# Mutations in a nanobody designed against ribosomal protein uS10

The target was the small ribosomal subunit protein uS10 from Mycoplasma: MAKVTIKVKAFEASLVDAAALKIVETAKAAGAKVSGPVPLPTKREVFTVLKSVHVNKKSREQFEIRTNKRLIKLAEVSAELMDKLQRLNLPSGVKVEVINK

The starting nanobody, numbered sequentially along its chain, was: EVQLQASGGGFVQPGGSLRLSCAASGATSGFTIMGWFRQAPGKEREFVSAISVSDGDRHYYADSVKGRFTISRDNSKNTVYLQMNSLRAEDTATYYCAWLKVDPSGDSYLYWGQGTQVTVSS

Structure prediction before any mutation:
């Protein structure tokens, strides 16, 4: 029996959670044991862009990118389930990382 | 144990509207993701929409329904809704609600409602 760890990443929490739901649905329909989704620490990246023009005060904009992450562990994964997971139609903007260990 | 009751399906003309409801009873705490799937005859079940409570009731929609469908929930009634506007023939399907719970040990439980039929036809 195979064990598979799946990391799901997206810039929006709703995307990552929608993808997690679809993965759990697919795995349970195939008879696999499912643990998660468990949230992992959100990666936060901040970018500062200086705006010129306002002589009295520097004008700044800060842009923040948050990478939402969820961990899903599967046990009793069949070859058929692995094929289905690779073929899943996931929401645009979702990155999925499959770890076989 | 949790039981989900989906309702609100019916017959409607193209361009019409329907509102689906999915009410939960039993042990209803601990759900973090609730959504809708649909299945047309001869097709695989497909994702429609989800609402996640993990970061402020965020909503997601499949591209085929975005702008036409709205998911919402009423915490006081343990109910999730799917408002379907501008319905098209291709929206004809059996609609299923699904609620996801993760228990303290980390095990995942996915609960399904009975299907409710939506038929869009002239």
């Amino acid at each position: 029996m195979a064990k598979v760890t799946i990391k799901v990443k997206a810039f929006e929490a709703s995307l990552v959670d929608a993808a997690a739901l679809k993965i759990v649905e697919t795995a349970k329909a195939a008879g696999a044991k499912v643990s998660g989704p468990v949230p992992l620490p959100t990666k936060r990246e901040v970018f500062t862009v200086l705006k010129s023009v306002h002589v009295n005060k520097k004008s700044r904009e800060q842009f923040e990118i948050r990478t939402n992450k969820r961990l899903i562990k599967l046990a009793e994964v069949s070859a058929e389930l692995m094929d289905k997971l690779q073929r899943l139609n996931l929401p645009s903007g979702v990155k999925v990382e499959v770890i076989n260990k | 144990e949790v039981q989900l009751q989906a309702s609100g399906g019916g017959f409607v003309q193209p361009g019409g509207s329907l509102r689906l409801s999915c009410a939960a009873s039993g042990a209803t705490s601990g759900f973090t993701i609730m959504g809708w799937f649909r299945q047309a005859p001869g097709k695989e079940r497909e994702f429609v929409s989800a609402i996640s409570v993990s970061d402020g009731d965020r909503h997601y929609y499949a591209d085929s329904v975005k702008g036409r469908f709205t998911i919402s929930r009423d915490n006081s009634k343990n109910t999730v809704y799917l408002q379907m506007n501008s319905l098209r023939a291709e929206d004809t399907a059996t609609y299923y609600c699904a609620w996801l719970k993760v228990d303290p040990s980390g095990d995942s439980y996915l609960y399904w409602g009975q299907g409710t039929q939506v038929t869009v036809s002239s």

Nothing was measured, and all structures and effects on binding are model predictions.

1. The first variant changed A to N at position 50, S to T at 54, D to S at 55 and S to K at 108. The predicted interface became far weaker than that of the reference, the best design so far and here the starting nanobody. In CDR2, A50 had grazed target L21, S54 had hydrogen-bonded to target D17 and D55 had rested on target A13. In CDR3, S108 had hydrogen-bonded to target K28, V34 and G36. Lysine may have been too long there, but the variant could not be placed reliably and no mutation could be singled out.

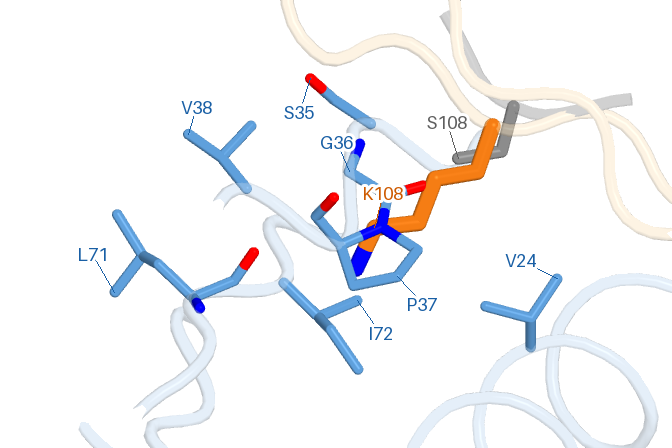
S108K overlaid on the reference pose near target V24 and S35 to V38, with the old side chain gray, the new one orange and target residues blue. The close-ups each come from a single predicted structure, whose polar contacts are dashed; only those that persist from model to model count as bonds in the text.

2. With L to F at position 100, the nanobody was predicted to bind far more loosely. This CDR3 leucine had nestled against target L21, V24 and P37, a hydrophobic patch between a helix and a loop. Phenylalanine gave no trustworthy complex, suggesting that the patch selected for shape as well as hydrophobicity.

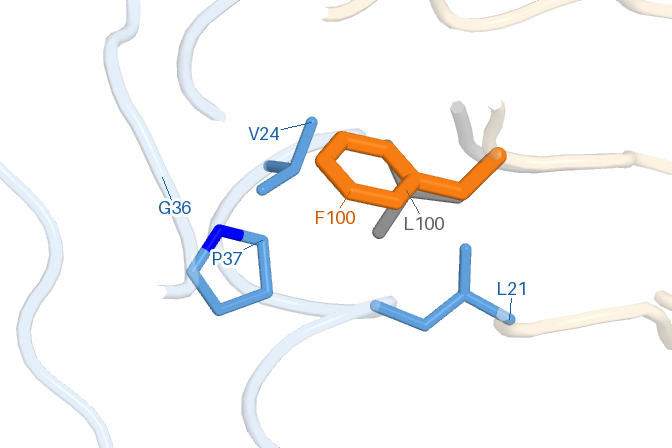
L100F overlaid on the reference pose, with target L21, V24, G36 and P37.

3. Combining S to T at position 54, S to R at 108, Y to N at 109 and L to R at 110 was very harmful to predicted binding. Y109 had only brushed target K28, but S54 and S108 had supplied hydrogen bonds and L110 had lain against target E25. The new contacts were unresolved. Although arginine can pair with glutamate, the long side chains may have crowded CDR3 away from the target.

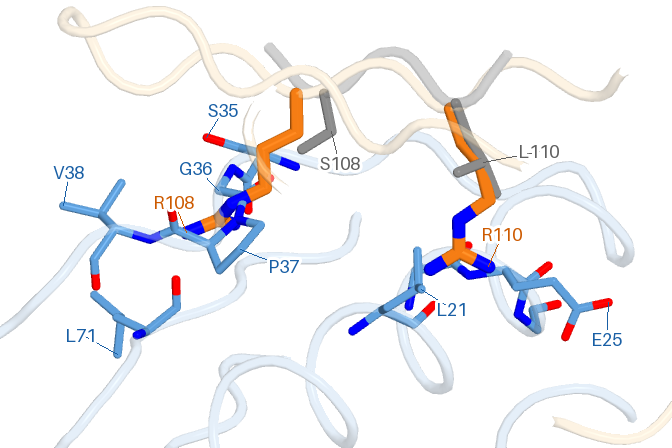
S108R and L110R on the reference pose, with target V24, E25 and S35 to V38.

4. Changing G to T at position 35 and D to A at 107 sharply reduced modelled binding and left the arrangement uncertain. Both original residues had made only glancing contact, G35 in CDR1 with target L21, and D107 in CDR3 with target V34 and S35. Glycine may have provided clearance that threonine filled, although its role was not isolated.

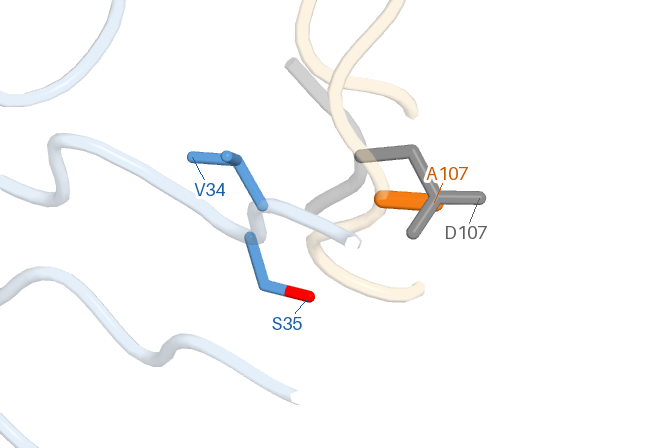
D107A beside target V34 and S35.

5. Under I to R at position 33 and S to T at 54, the predicted interface became much weaker. I33 in CDR1 had packed against target D17 and L21, and S54 had hydrogen-bonded to D17. No dependable structure emerged. Arginine might complement the aspartate but would be a poor partner for the leucine, while threonine's extra methyl group could also have interfered.

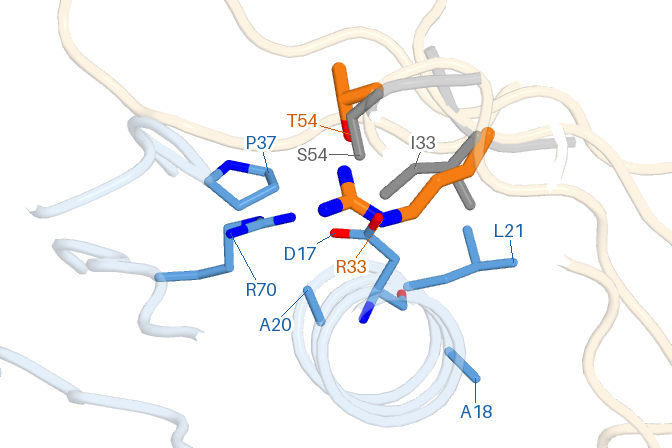
I33R and S54T on the reference pose, with target D17, A18, A20, L21, P37 and R70.

6. Once A was changed to W at position 50, the nanobody was expected to bind far less tightly. Alanine had scarcely reached target L21, and the tryptophan variant could not be positioned with confidence. The light contact probably reflected a narrow gap against the target helix, with no room for an indole ring.

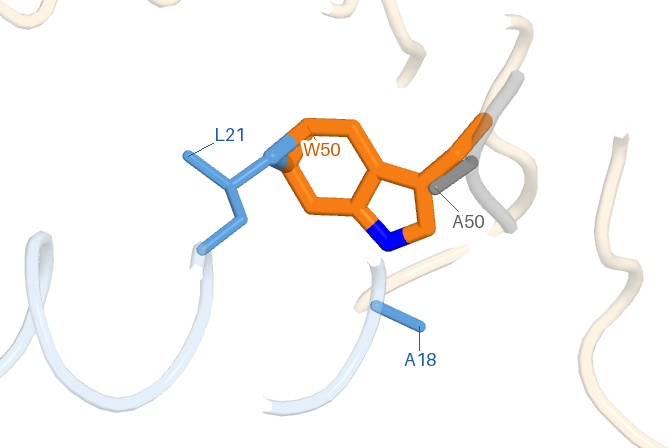
A50W beside target A18 and L21.

7. For predicted binding, I to D at position 33 with L to A at 100 was severely detrimental. Both original side chains had covered target L21. The variant's contacts could not be established, but aspartate would bring a like charge toward target D17, and alanine would withdraw packing from target L21, V24 and P37. Either could have sufficed.

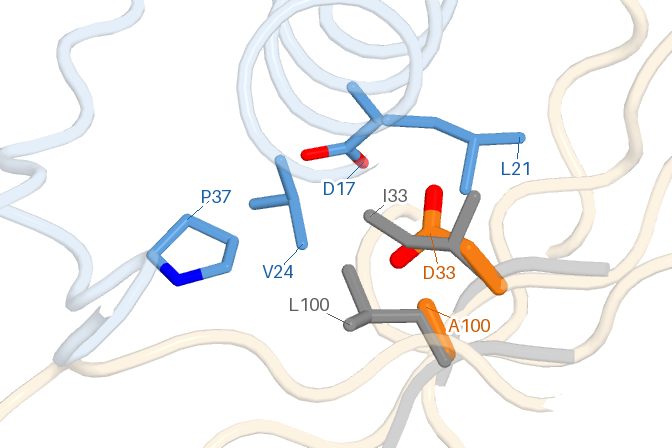
I33D and L100A on the reference pose, with target D17, L21, V24 and P37.

8. Changing I to F at position 33, S to Y at 52, S to L at 108 and L to H at 110 greatly lowered computed binding, and no convincing complex formed. S52 in CDR2 had hydrogen-bonded to target D17 alongside I33, while S108 and L110 had held CDR3 against target V34 and E25, respectively. Enlarging both serines plausibly disrupted close polar contacts, though the individual effects were inseparable.

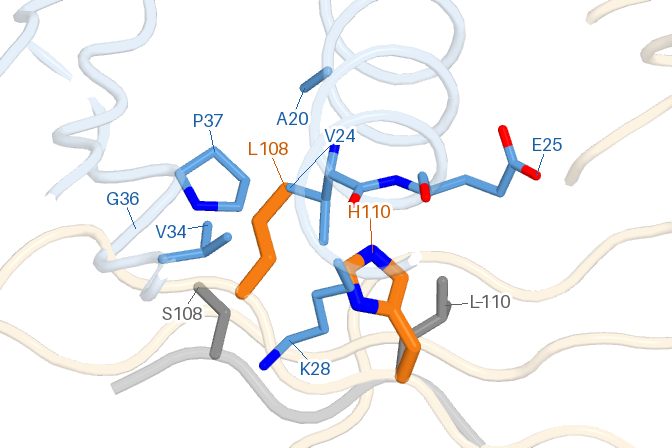
S108L and L110H on the reference pose, with target V24, E25, K28, V34, G36 and P37.

9. Under L to D at position 100 and L to I at 110, the modelled interface weakened drastically and its geometry became unclear. Aspartate would bury a charge where leucine had met target L21, V24 and P37, making it the likelier cause. Isoleucine's different branching might also have fitted poorly against target E25.

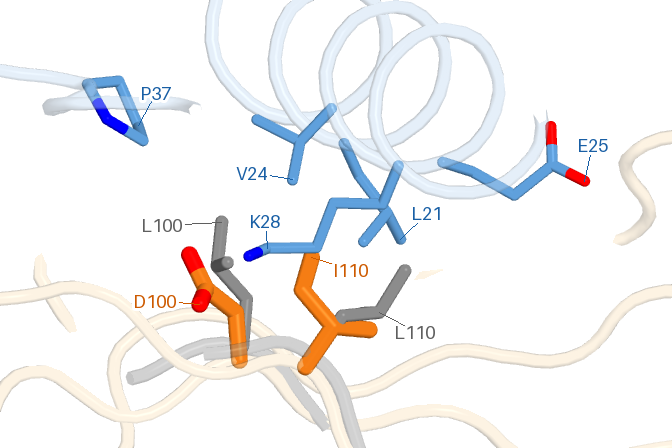
L100D and L110I on the reference pose, with target L21, V24, E25, K28 and P37.

10. With S to Y at position 54 and D to R at 107, the nanobody was predicted to bind more tightly, and this variant became the reference. Y54 gave up serine's hydrogen bond to target D17, but packed against D17 and P39 and hydrogen-bonded to the target backbone at P37. R107 only skimmed target V34. Aromatic rings pack well against proline, so tyrosine was the more evident explanation, although neither mutation was tried alone.

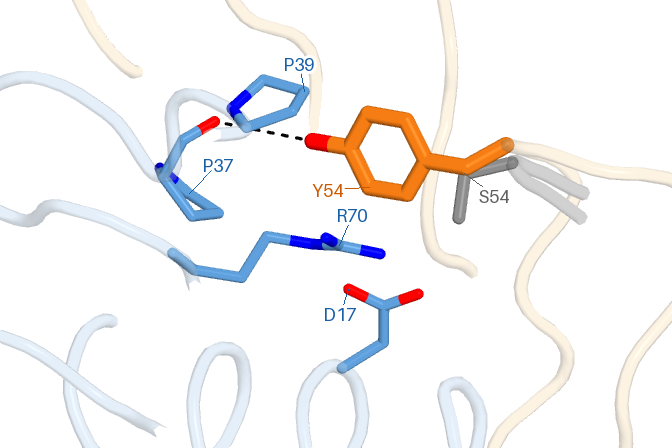
S54Y with target D17, P37, P39 and R70.

11. The pairing of G to Y at position 35 with G to I at 106 was highly damaging to predicted binding. G35 had sat just within reach of target L21, and G106 in CDR3 had formed a main-chain hydrogen bond with target G36. The variant had no well-defined placement. Tyrosine may have collided with the helix, or isoleucine may have restricted a backbone conformation available to glycine.

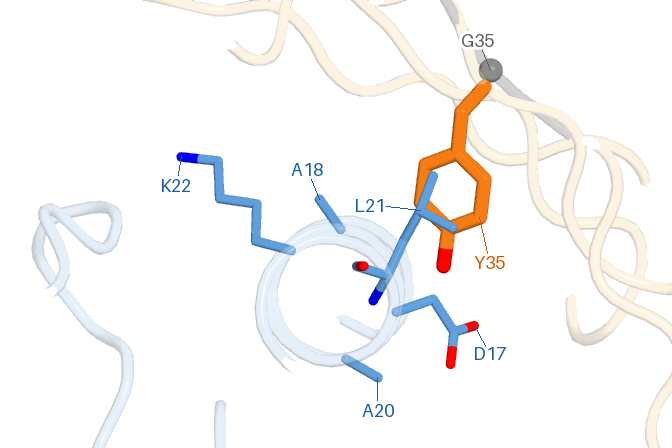
G35Y on the reference pose, with target D17, A18, A20, L21 and K22.

12. Changing F to Y at position 31, V to N at 53, Y back to S at 54 and V to T at 102 boosted predicted binding, and all were carried forward. F31 in CDR1 had made no stable contact, whereas Y31 hydrogen-bonded to target D17 and R70 and packed against both, as well as P37 and P39. It thus took over the surface vacated by Y54, while S54 regained its bond to D17. In CDR3, T102 kept valine's packing on target G36 and added hydrogen bonds to the backbone of G36 and P37. Position 53 remained out of contact.

Elsewhere, binder A50 settled against target A18, and binder R58 exchanged packing on target S14 for a salt bridge with E12. The new hydroxyl groups offered a plausible explanation for the gain, but their contributions were not separated.

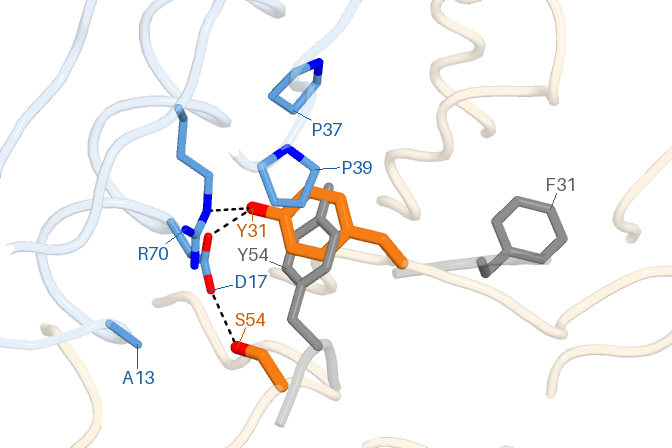
Y54S and F31Y with target A13, D17, P37, P39 and R70.

13. Under R to E at position 107, the predicted interface became weaker, so arginine was retained. Both residues made only marginal contact with target V34. The salt bridge between binder R58 and target E12 disappeared, but the local contacts explained neither that loss nor the outcome.

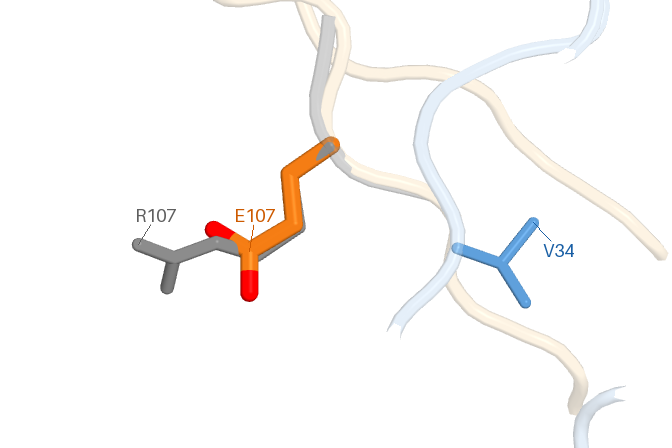
R107E beside target V34.

14. Once A was changed to E at position 50, modelled binding was far looser, with no reliable arrangement of the complex. Alanine had packed directly against target A18. As with tryptophan, excess size was the simplest interpretation, perhaps compounded here by burying a negative charge near target D17.

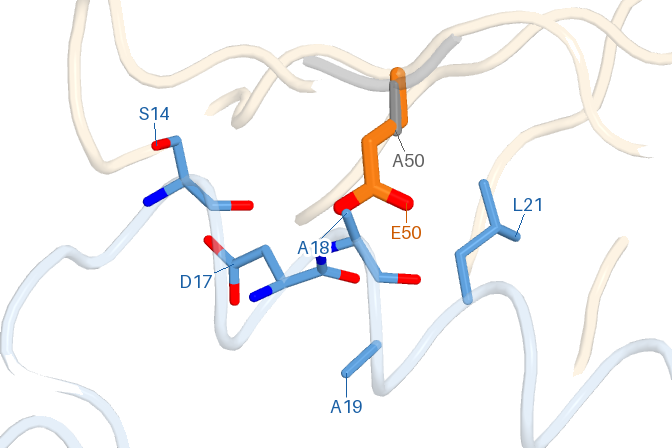
A50E on the reference pose, with target S14, D17, A18, A19 and L21.

15. For predicted binding, Y to K at position 109 was beneficial, and the variant became the reference. Tyrosine had lain at the edge of contact with target K28, while lysine made no persistent target contact. The contacts therefore did not explain the gain, which may have arisen indirectly through the conformation of CDR3.

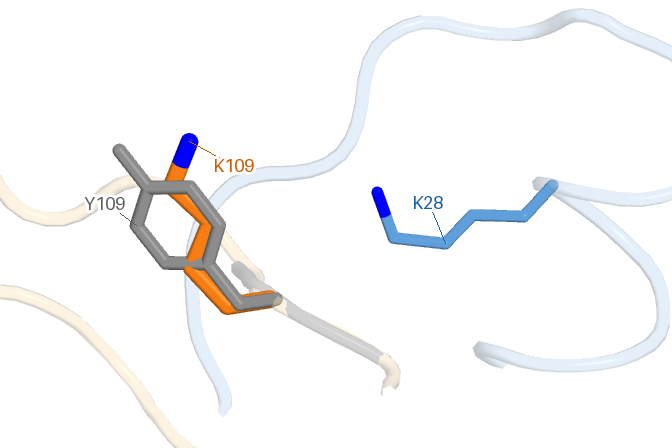
Y109K beside target K28.

16. Changing Y to Q at position 31 cut predicted binding substantially. Glutamine retained none of tyrosine's contacts with target D17, P37, P39 and R70. Binder T102 also lost its hydrogen bonds to the target backbone at G36 and P37, and binder R58 lost its backbone bond to target S14, packing against it instead. Since neither glutamine nor the original phenylalanine engaged this site, it appeared to need both a ring and a hydroxyl group.

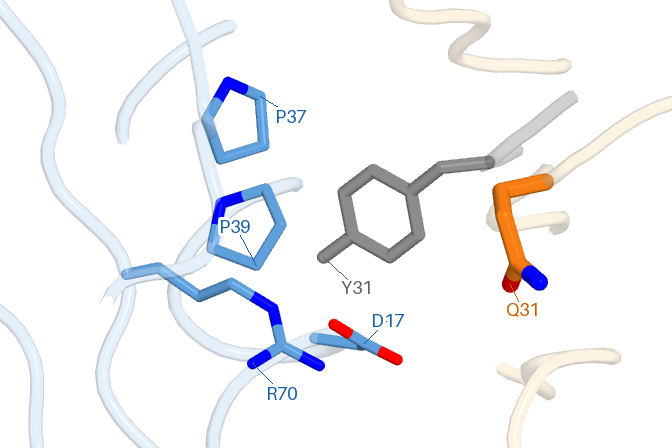
Y31Q with target D17, P37, P39 and R70.

17. Under L to F at position 110, the computed interface became much weaker. Leucine had packed against target E25 and K28, presumably along their aliphatic stems, whereas the phenylalanine variant gave no credible complex. A broad, rigid ring probably fitted this stretch of helix less well.

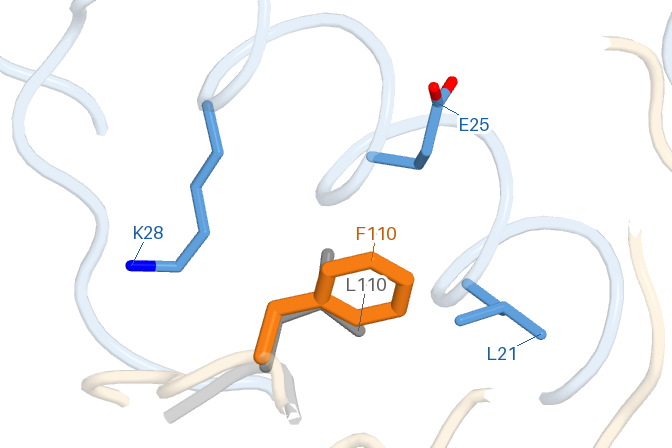
L110F on the reference pose, with target L21, E25 and K28.

18. With G to V at position 35 and S to K at 54, the nanobody was predicted to bind much more loosely, and its placement was indeterminate. Valine added bulk next to target L21, consistent with the crowding proposed for threonine and tyrosine. Lysine removed serine's hydrogen bond to target D17 and, though complementary in charge, may have competed with binder Y31 for space near target R70.

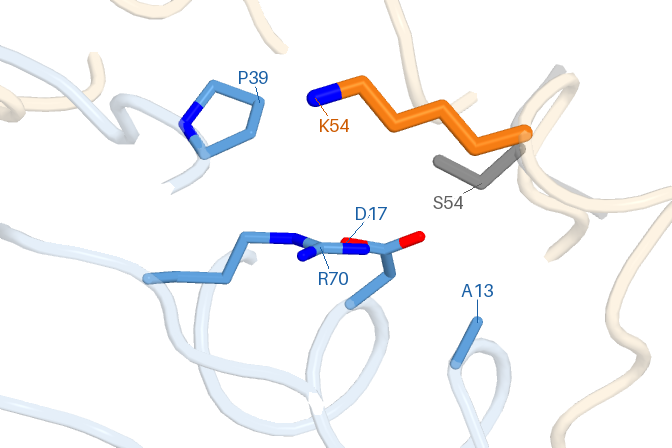
S54K on the reference pose, with target A13, D17, P39 and R70.

19. R to E at position 107, now in the presence of K109, was essentially inconsequential for predicted binding, and the reference was unchanged. Arginine had brushed target V34 and S35, and glutamate brushed only V34. Given the earlier loss from the same mutation, any charge preference at this peripheral position seemed dependent on context.

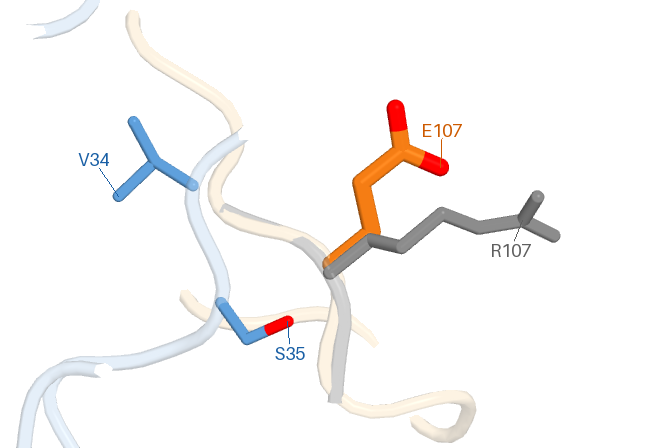
R107E beside target V34 and S35.

The best design overall was variant 15, which was predicted to bind far better than the starting nanobody through a confidently modelled interface. It carried F to Y at position 31, V to N at 53, V to T at 102, D to R at 107 and Y to K at 109.

Its sequence was: EVQLQASGGGFVQPGGSLRLSCAASGATSGYTIMGWFRQAPGKEREFVSAISNSDGDRHYYADSVKGRFTISRDNSKNTVYLQMNSLRAEDTATYYCAWLKTDPSGRSKLYWGQGTQVTVSS

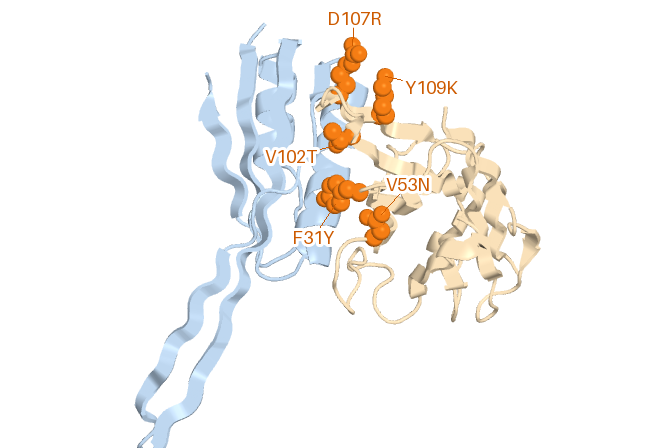
The final complex, with the target pale blue, the nanobody pale orange and side chains differing from the start shown as orange spheres.

The predictions favored a binder that covered the target helix around D17, L21 and E25 while hydrogen-bonding to the neighboring strand and loop from V34 to P37. Target L21 was met by hydrophobic side chains, binder I33, F37 and L100, and target E25 by binder L110, W112 and a salt bridge from R45. Binder Y60 covered target L15, A18 and P91. The site formed by target D17, P37, P39 and R70 favored a tyrosine, supplied in the best design from position 31, with binder S52 and S54 also bonding to D17. The exposed target backbone was matched by compact residues able to hydrogen-bond: binder T102, G106 and S108.

The predictions most clearly disfavored large side chains at binder position 50, phenylalanine in place of L100 or L110, and glutamine in place of Y31. Enlarging G35, G106 or S108, or placing a charge at 33 or 100, also accompanied large predicted losses, though only in combination with other mutations. Positions 107 and 109 accepted charged residues and made little direct contact with the target.